Mutating a minibinder against a DUF4228 protein

The target, a DUF4228 domain-containing protein from Mesangiospermae: MGACTSSPRSKASKGGANFIRRPLTAKVIHVDGRMQELKVSVAAKNVTSQNPDHFLCSSESMSINTWVPHVPDEEKLQLGQIYFLLPVSQFHNKPITLKDLCVLAIKASSAIGHDS

The starting minibinder, 93 residues long: NEEKEKIKKLQREAYELIKRLFPYSEAARVVLMIMSKVMSAPGLSLEELVIILKAFYEILKIMYERADEEKKKELRKLLEKMKKRIEKLEAKQ

Predicted structure:
């Protein structure tokens, strides 16, 4: 009893649990399947400036046979969201196909072990 | 159409297995979101259904490599079913 009362766990027990949840991050899946983790909400250009000829797309914004929407350079990447970093040359002049989406899903599955 | 339905059934089995085995994986959530969009597209041809099936097969192989032994047992069963179906589809050419 006394050891528990001397613990500073009261501030960690919102909702009554004695566990610590990981903070939300923005995740960027690269074309090679690598997952980049961003702990702060940065503008999209902070990623694209380091990856020339690539653009960011929200994983939720893609639809079959539509043009892939670019995340604007000045838009901050949202913590808790997952983005793809895609080559402009592959998606510049054509809508994303069913096969393209399948390839992206395969790449996303490669990111499962890159959470660290 | 019978061939298409067999392929669709395997796709749904793969979808549900991923959802059940990896309920807390953000990468799995993205995989399932994308694959649901392609599976639900109207008017899919046999060729397109095979593309989706092969994609699920590759996804499950990747997940198998990182899965614990209990998950590996379930993944292996479905992977074997999918491999046999894919081989039959390619042999008909």
């Amino acid at each position: 009893m006394g050891a528990c009362t001397s613990s500073p766990r009261s501030k960690a027990s919102k909702g009554g649990a004695n566990f610590i949840r990981r903070p939300l991050t923005a995740k960027v899946i690269h074309v090679d399947g690598r997952m980049q983790e961003l702990k702060v909400s940065v503008a999209a250009k902070n990623v694209t400036s380091q990856n020339p000829d690539h653009f960011l797309c929200s994983s939720e914004s893609m639809s079959i046979n539509t043009w892939v929407p670019h995340v604007p350079d000045e838009e901050k990447l949202q913590l808790g969201q997952i983005y793809f970093l895609l080559p402009v040359s592959q998606f510049h002049n054509k809508p994303i196909t069913l096969k393209d989406l399948c390839v992206l899903a395969i790449k996303a599955s490669s990111a499962i072990g890159h959470d660290s | 159409n019978e061939e298409k339905e067999k392929i669709k059934k395997l796709q749904r089995e793969a979808y549900e297995l991923i959802k059940r085995l990896f309920p807390y994986s953000e990468a799995a959530r993205v995989v399932l979101m994308i694959m649901s969009k392609v599976m639900s597209a109207p008017g899919l041809s046999l060729e397109e259904l095979v593309i989706i099936l092969k994609a699920f097969y590759e996804i499950l192989k990747i997940m198998y490599e990182r899965a614990d032994e209990e998950k590996k047992k379930e993944l292996r069963k479905l992977l074997e079913k999918m491999k046999k179906r894919i081989e039959k589809l390619e042999a008909k050419q």

The site centres on a largely nonpolar target helix running from Leu98 to Ile112. Beside it lie strand residues Lys27, Ile82 and Phe84 and a loop spanning Ser59 to Ile64. The binder covers this surface with its second and third helices. Nothing here is tested at the bench: structures and effects on binding all come from a model. Each mutant is built from and compared with the parent sequence, meaning the best design so far.

1. What does V31I/E48N do to the starting design? Predicted binding is essentially unchanged, so the parent sequence stays. In helix 2, Ile31 meets target Ala108 and Ser109 as valine does, and in helix 3, Asn48 keeps glutamate's contact with target Leu98. The extra methyl group and the lost charge appear tolerated together.

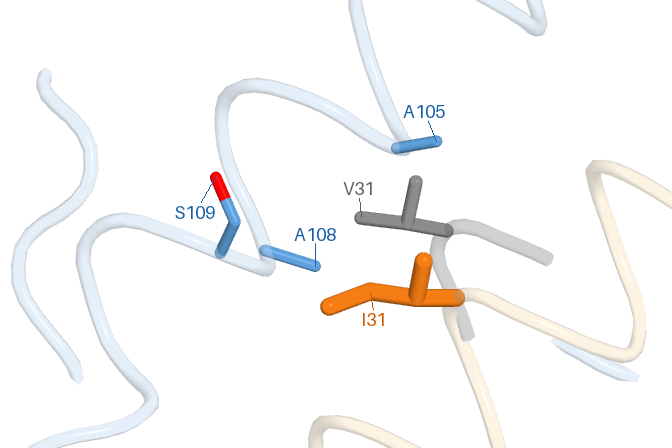
V31I beside target Ala105, Ala108 and Ser109, with the old side chain gray, the new one orange and target residues blue. Here and below, any dashes link polar atoms that lie close in one sampled model; the text goes by what most predictions agree on, which may be fewer bonds.

2. How does E26R/I52K fare? It is a much poorer predicted binder. Glu26, in helix 2, forms a salt bridge with target Lys27; arginine pairs with target Glu37 instead but brings positive charge close to that lysine. In helix 3, Lys52 only grazes target Leu98, which isoleucine rests against. Repulsion and lost nonpolar packing may both contribute.

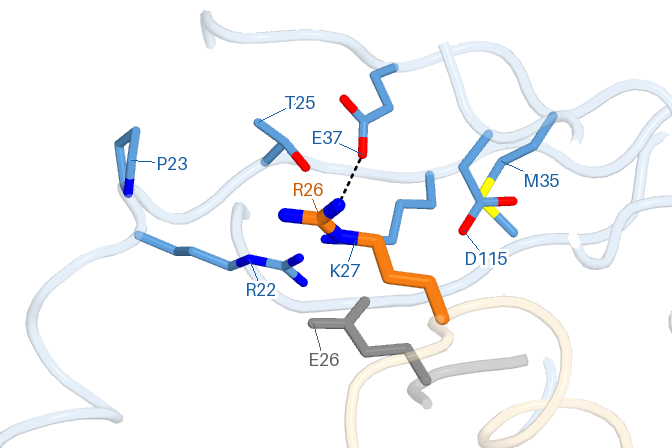
E26R with target Lys27, Met35 and Glu37.

3. What follows from V38A/I59F? The score is about level, and neither mutation is kept. In helix 2, Ala38 largely withdraws from valine's target partners Ile64, Leu98 and Leu101. In helix 3, Phe59 keeps target Ser109 but loses Ala105 and Ile106. New contacts elsewhere, including binder Met35 with target Cys102, may compensate.

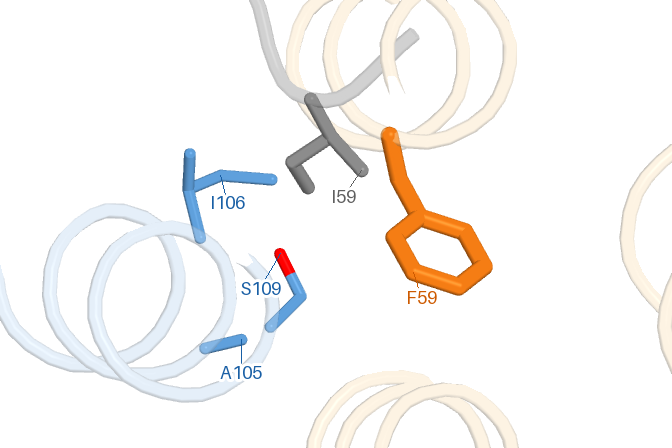
I59F with target Ala105, Ile106 and Ser109.

4. What is the effect of S25F/A55N? Predicted binding is greatly reduced. Loop residue Phe25 reaches target Gly113, while Asn55 in helix 3 keeps alanine's contacts with target Cys102 and Ile106 and adds a hydrogen bond to the Cys102 backbone. However, binder Ile59 loses target Ser109 and binder Met63 loses target Ile112, suggesting that added bulk unsettles helix 3.

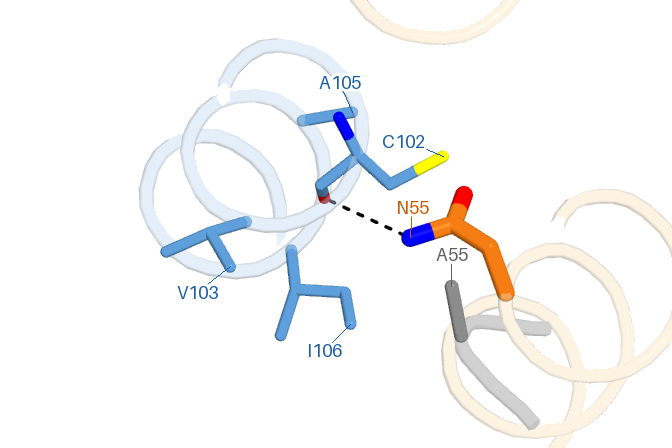
A55N with target Cys102, Val103, Ala105 and Ile106.

5. Where does V38Y/I51V stand? It is inferior by the score. Tyr38 keeps target Leu98 and Leu101 but loses Ile64, and Val51 in helix 3 trades target Lys99 for Cys102. Binder Val30 and Ile34 also shed contacts, so the ring may be too large for helix 2 to sit closely.

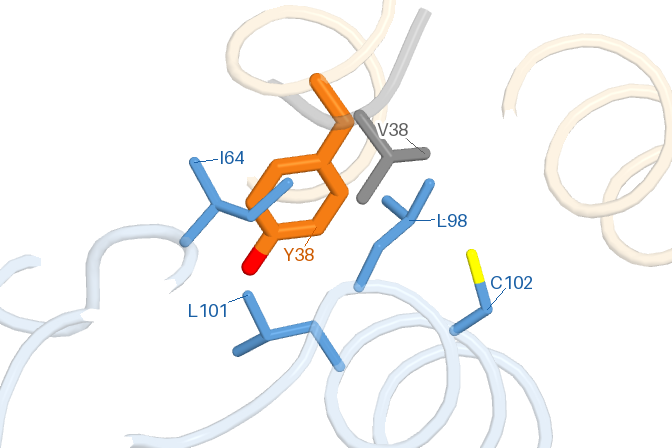
V38Y with target Ile64, Leu98, Leu101 and Cys102.

6. And V38I/A55W? This mutant is far less likely to bind, by the model. Ile38 exchanges target Ile64 for Cys102, and Trp55 adds target Val103. On either side of the tryptophan, binder Ile51 loses target Leu98 and binder Glu58 loses target Ile106, as though the ring props the helices apart.

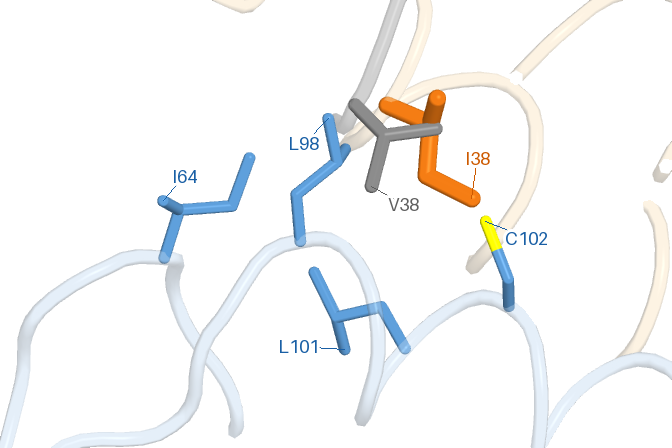
V38I with target Ile64, Leu98, Leu101 and Cys102.

7. What happens with E26N/V31Y? The pair is predicted to weaken binding. Asn26 hydrogen-bonds to target Asp115 but, being neutral, forfeits the salt bridge to target Lys27. Tyr31 touches target Ala105 in place of Ala108. Either the missing charge or the larger side chain could be responsible.

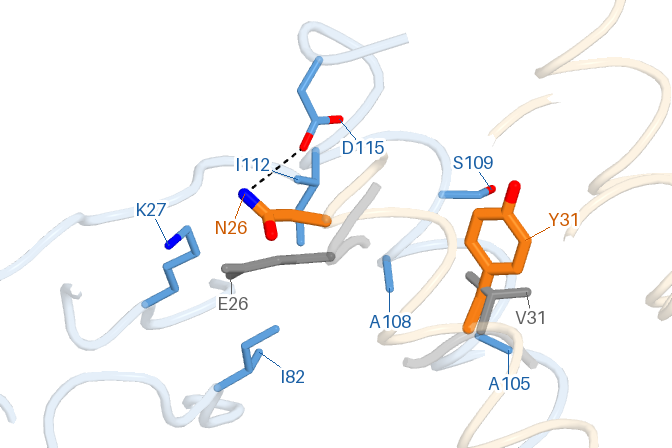
E26N/V31Y with target Lys27, Ala105, Ala108, Ser109 and Asp115.

8. How does K4E/V38L compare? It is a poorer predicted binder. Position 4, in helix 1, has no lasting target contact in either form, so suspicion falls on Leu38, which gains target Cys102 but gives up Ile64 and Leu98. A longer nonpolar side chain need not fit a nonpolar patch better.

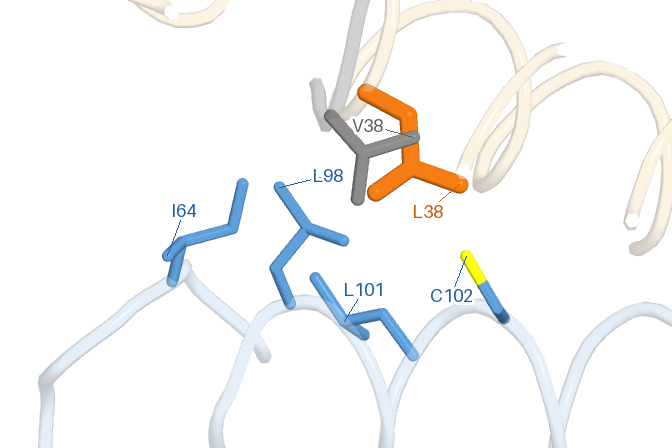
V38L with target Ile64, Leu98, Leu101 and Cys102.

9. What comes of M33N/I52M? Predicted binding is improved, and this mutant becomes the parent sequence. In helix 2, Asn33 touches target Ser59 and Glu60 more lightly than methionine does, while position 52 moves from target Leu98 to Cys102. A small polar residue may suit that polar loop, and flexible methionine may settle more easily against the target helix, but their contributions cannot be separated.

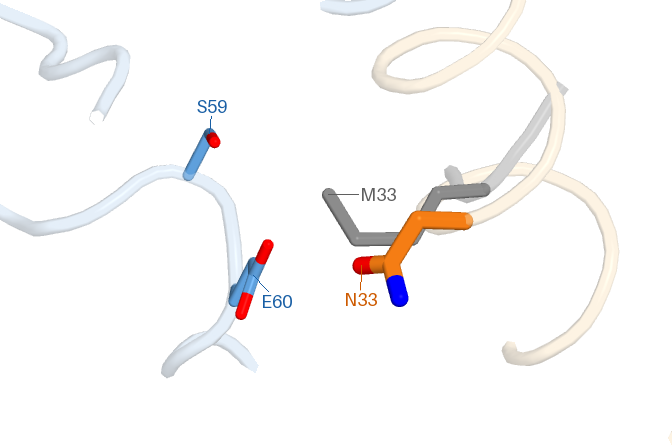
M33N with target Ser59 and Glu60.

10. What does F22L/I62L do to this parent sequence? It is predicted to weaken binding sharply. Loop residue Leu22 finds target Ile112, where phenylalanine has no steady partner. In helix 3, Leu62 keeps target Ser109 but loses Ser110. Binder Met35 also leaves target Cys102 and Ala105, so even conservative swaps may disturb packing some distance away.

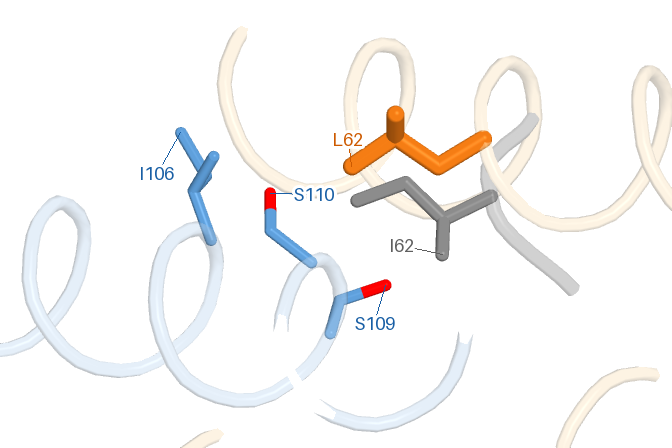
I62L with target Ile106, Ser109 and Ser110.

11. How does the model judge V30Y/I62H? The mutant is far inferior by the score. In helix 2, Tyr30 adds target Ser59 and Phe84 to valine's contacts, and His62 hydrogen-bonds to target Ser109. Yet the binder shifts, and its Ile34 and Met35 lose target Met62 and Cys102 respectively. Making room for the rings seems to cost more than they bring.

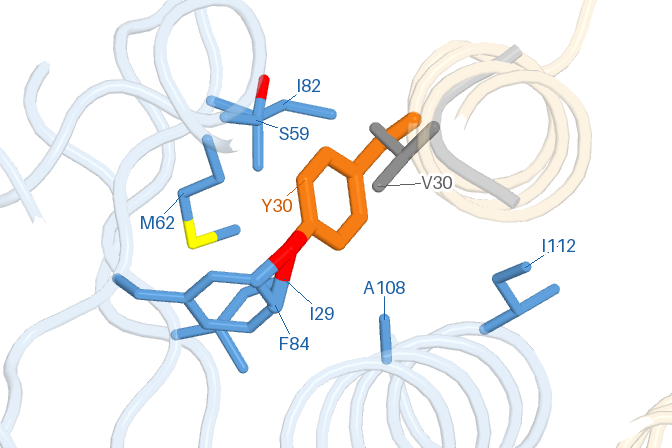
V30Y with target Ser59, Ile82, Phe84 and Ala108.

12. What about A55E/R66L? Predicted binding falls steeply. Arg66, in helix 3, hydrogen-bonds to the backbone of target Ser109 and Ser110, which a leucine side chain cannot do. Glu55 turns from target Cys102 and Ile106 to Lys99, and the binder changes position. A charged group probably suits alanine's nonpolar seat poorly.

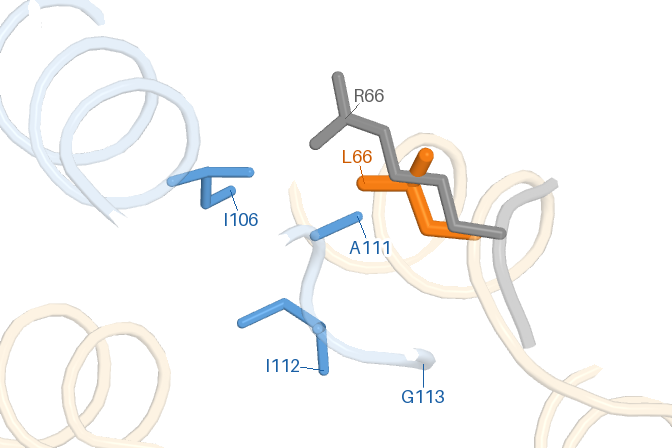
R66L with target Ile106, Ile112 and Gly113, the old binder overlaid on the new pose.

13. Does E26N/R66T change the prediction? Yes, the mutant is less likely to bind, by the model. Asn26 again drops the salt bridge to target Lys27, and short Thr66 merely brushes target Gly113, without arginine's hydrogen bonds. New bonds from the binder backbone to target Asp115 apparently do not make up the difference.

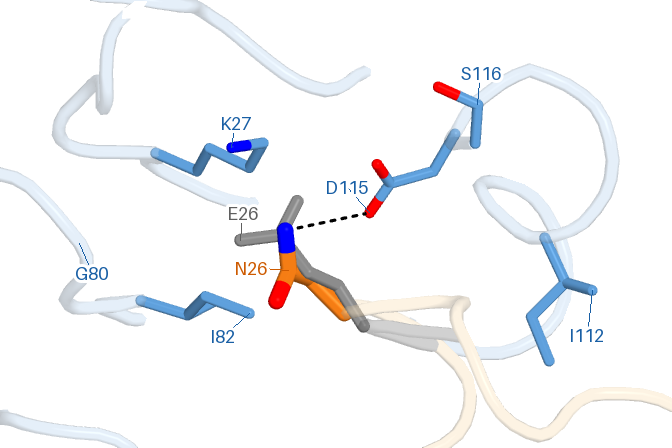
E26N with target Lys27, Ile82 and Asp115.

14. What results from I34V/A41S? The result is a far poorer predicted binder. Ile34, in helix 2, spans target Met62, Phe84, Leu101 and Ala105; valine, one carbon smaller, reaches only the last two. Loop residue Ser41 loosens alanine's contact with target Ile64. Both mutations thin the nonpolar packing, which plausibly explains the loss.

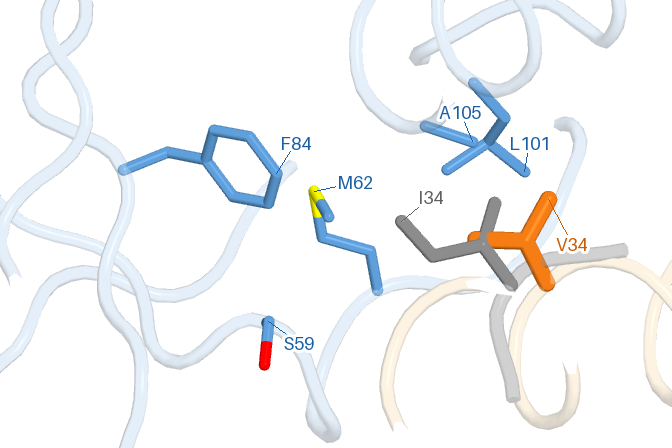
I34V with target Met62, Phe84, Leu101 and Ala105.

15. How does L44A/M52F turn out? Predicted binding is much reduced. Shortening loop residue Leu44 removes its contact with target Leu98. Phe52 reaches that leucine while keeping target Cys102, but the binder moves, and its Val30, Ile34 and Met35 each lose a partner. The rigid ring may be an awkward substitute for the original packing.

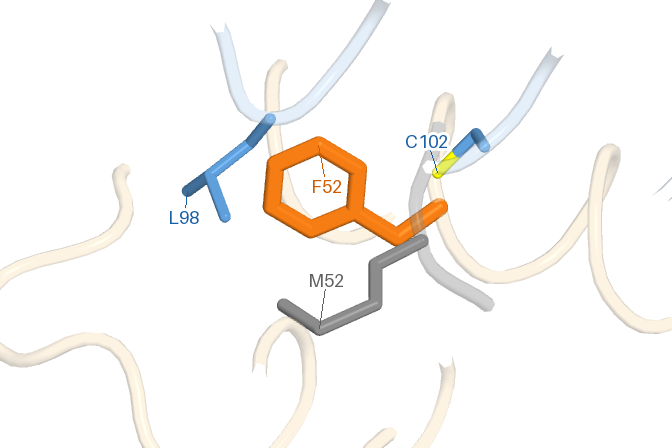
M52F with target Leu98 and Cys102.

16. Where does N33E/R66M land? It is inferior to the parent sequence by the score. Glu33 gains a hydrogen bond to target Ser59 but puts negative charge beside target Glu60. Met66 lies against target Ile112 and lacks arginine's bonds to the target backbone. Either change could account for the decline.

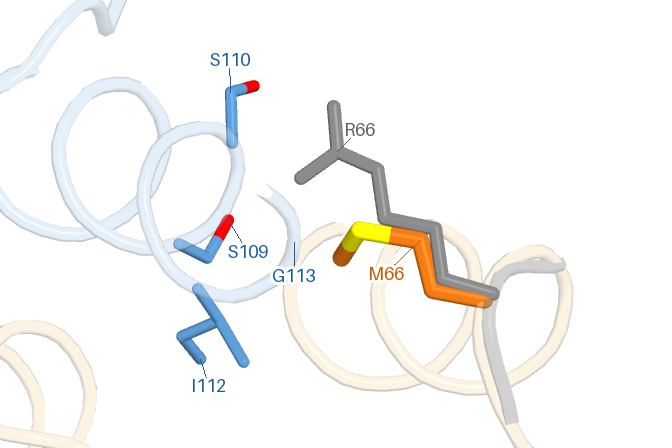
R66M with target Ser109, Ser110 and Ile112, the old binder overlaid on the new pose.

17. What is predicted for F22D/E26D? The mutant is a better predicted binder and becomes the parent sequence. Unlike phenylalanine, Asp22 engages the target's tail, hydrogen-bonding to His114 and the backbone of Asp115 despite the latter's like charge. Asp26 preserves the salt bridge to target Lys27 and adds contact with Ile112. Binder Lys71 also reaches target Ser116. Together these gains seem to outweigh a looser hold by binder Arg66.

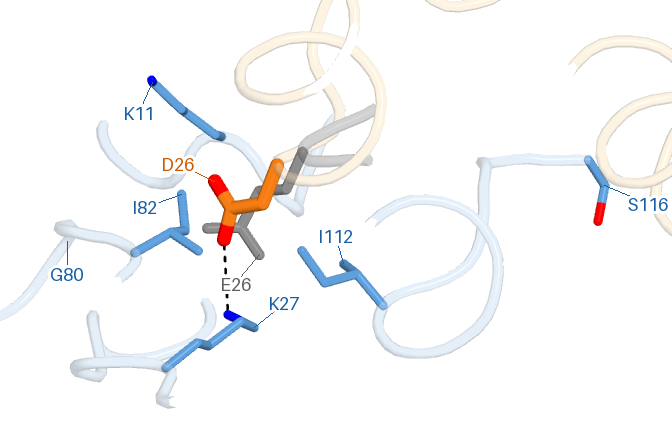
E26D with target Lys27, Ile82 and Ile112.

18. How does I59F/R66L fare on this background? It is much less likely to bind, by the model. Phe59 again loses target Ala105 and Ile106, while position 66 touches the target only lightly before and after. Binder Asp22 loses its bonds to the target's tail. Since I59F is tolerated in mutant 3, the damage may depend on R66L or on the changed background.

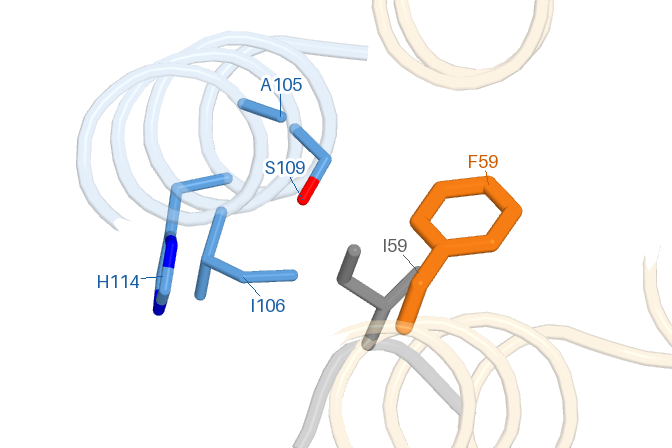
I59F with target Ala105, Ile106, Ser109 and His114.

19. What does V30Q/R66L do? It is predicted to weaken binding greatly. Gln30 hydrogen-bonds to target Ser59 and the backbone of Gly80 and Ile82, but abandons valine's packing with Phe84 and Ala108. Leu66 settles against target Gly113, which arginine only skims. The binder shifts and its Asp22 again releases the target's tail, hinting that Arg66 supports that contact indirectly.

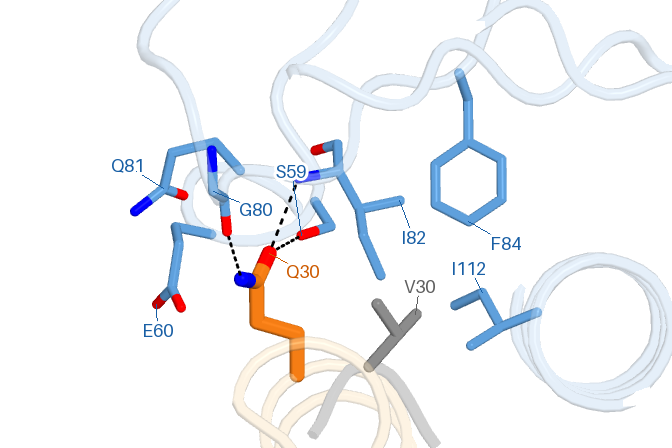
V30Q with target Ser59, Gly80, Gln81, Ile82 and Phe84.

The best design overall is mutant 17, which carries F22D/E26D/M33N/I52M. It is a far better predicted binder than the start, and its interface is modelled with confidence.

Its sequence: NEEKEKIKKLQREAYELIKRLDPYSDAARVVLNIMSKVMSAPGLSLEELVIMLKAFYEILKIMYERADEEKKKELRKLLEKMKKRIEKLEAKQ

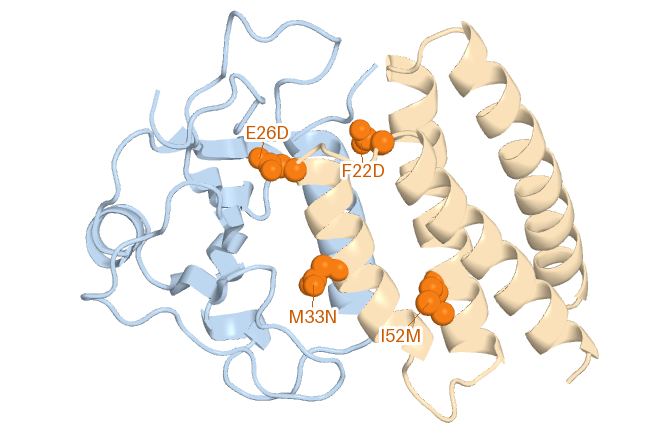
The whole final complex, with the target pale blue, the binder pale orange and side chains that differ from the start as orange spheres.

The predictions favor a closely fitted nonpolar core for this target. Binder Val30 and Ile34 cover the patch around target Phe84; binder Val38 and Leu44 meet target Leu98; and binder Met52, Ala55 and Ile59 follow target Cys102, Ala105 and Ile106. The preferred side chains are compact at 30, 38 and 55, a full isoleucine at 34 and 62, and a flexible nonpolar one at 52.

Around that core, they favor an acidic residue at binder position 26 for target Lys27, aspartate at 22 for the target's tail, neutral asparagine at 33 beside target Glu60, and arginine at 66. They disfavor added bulk at 30, 38 or 55, polar groups in the core, trimmed packing at 34 or 44, and like charges facing target Lys27 or Glu60. Extra hydrogen bonds offer little predicted benefit when the core is displaced. Because every mutant changes two residues, each single-position preference remains an inference.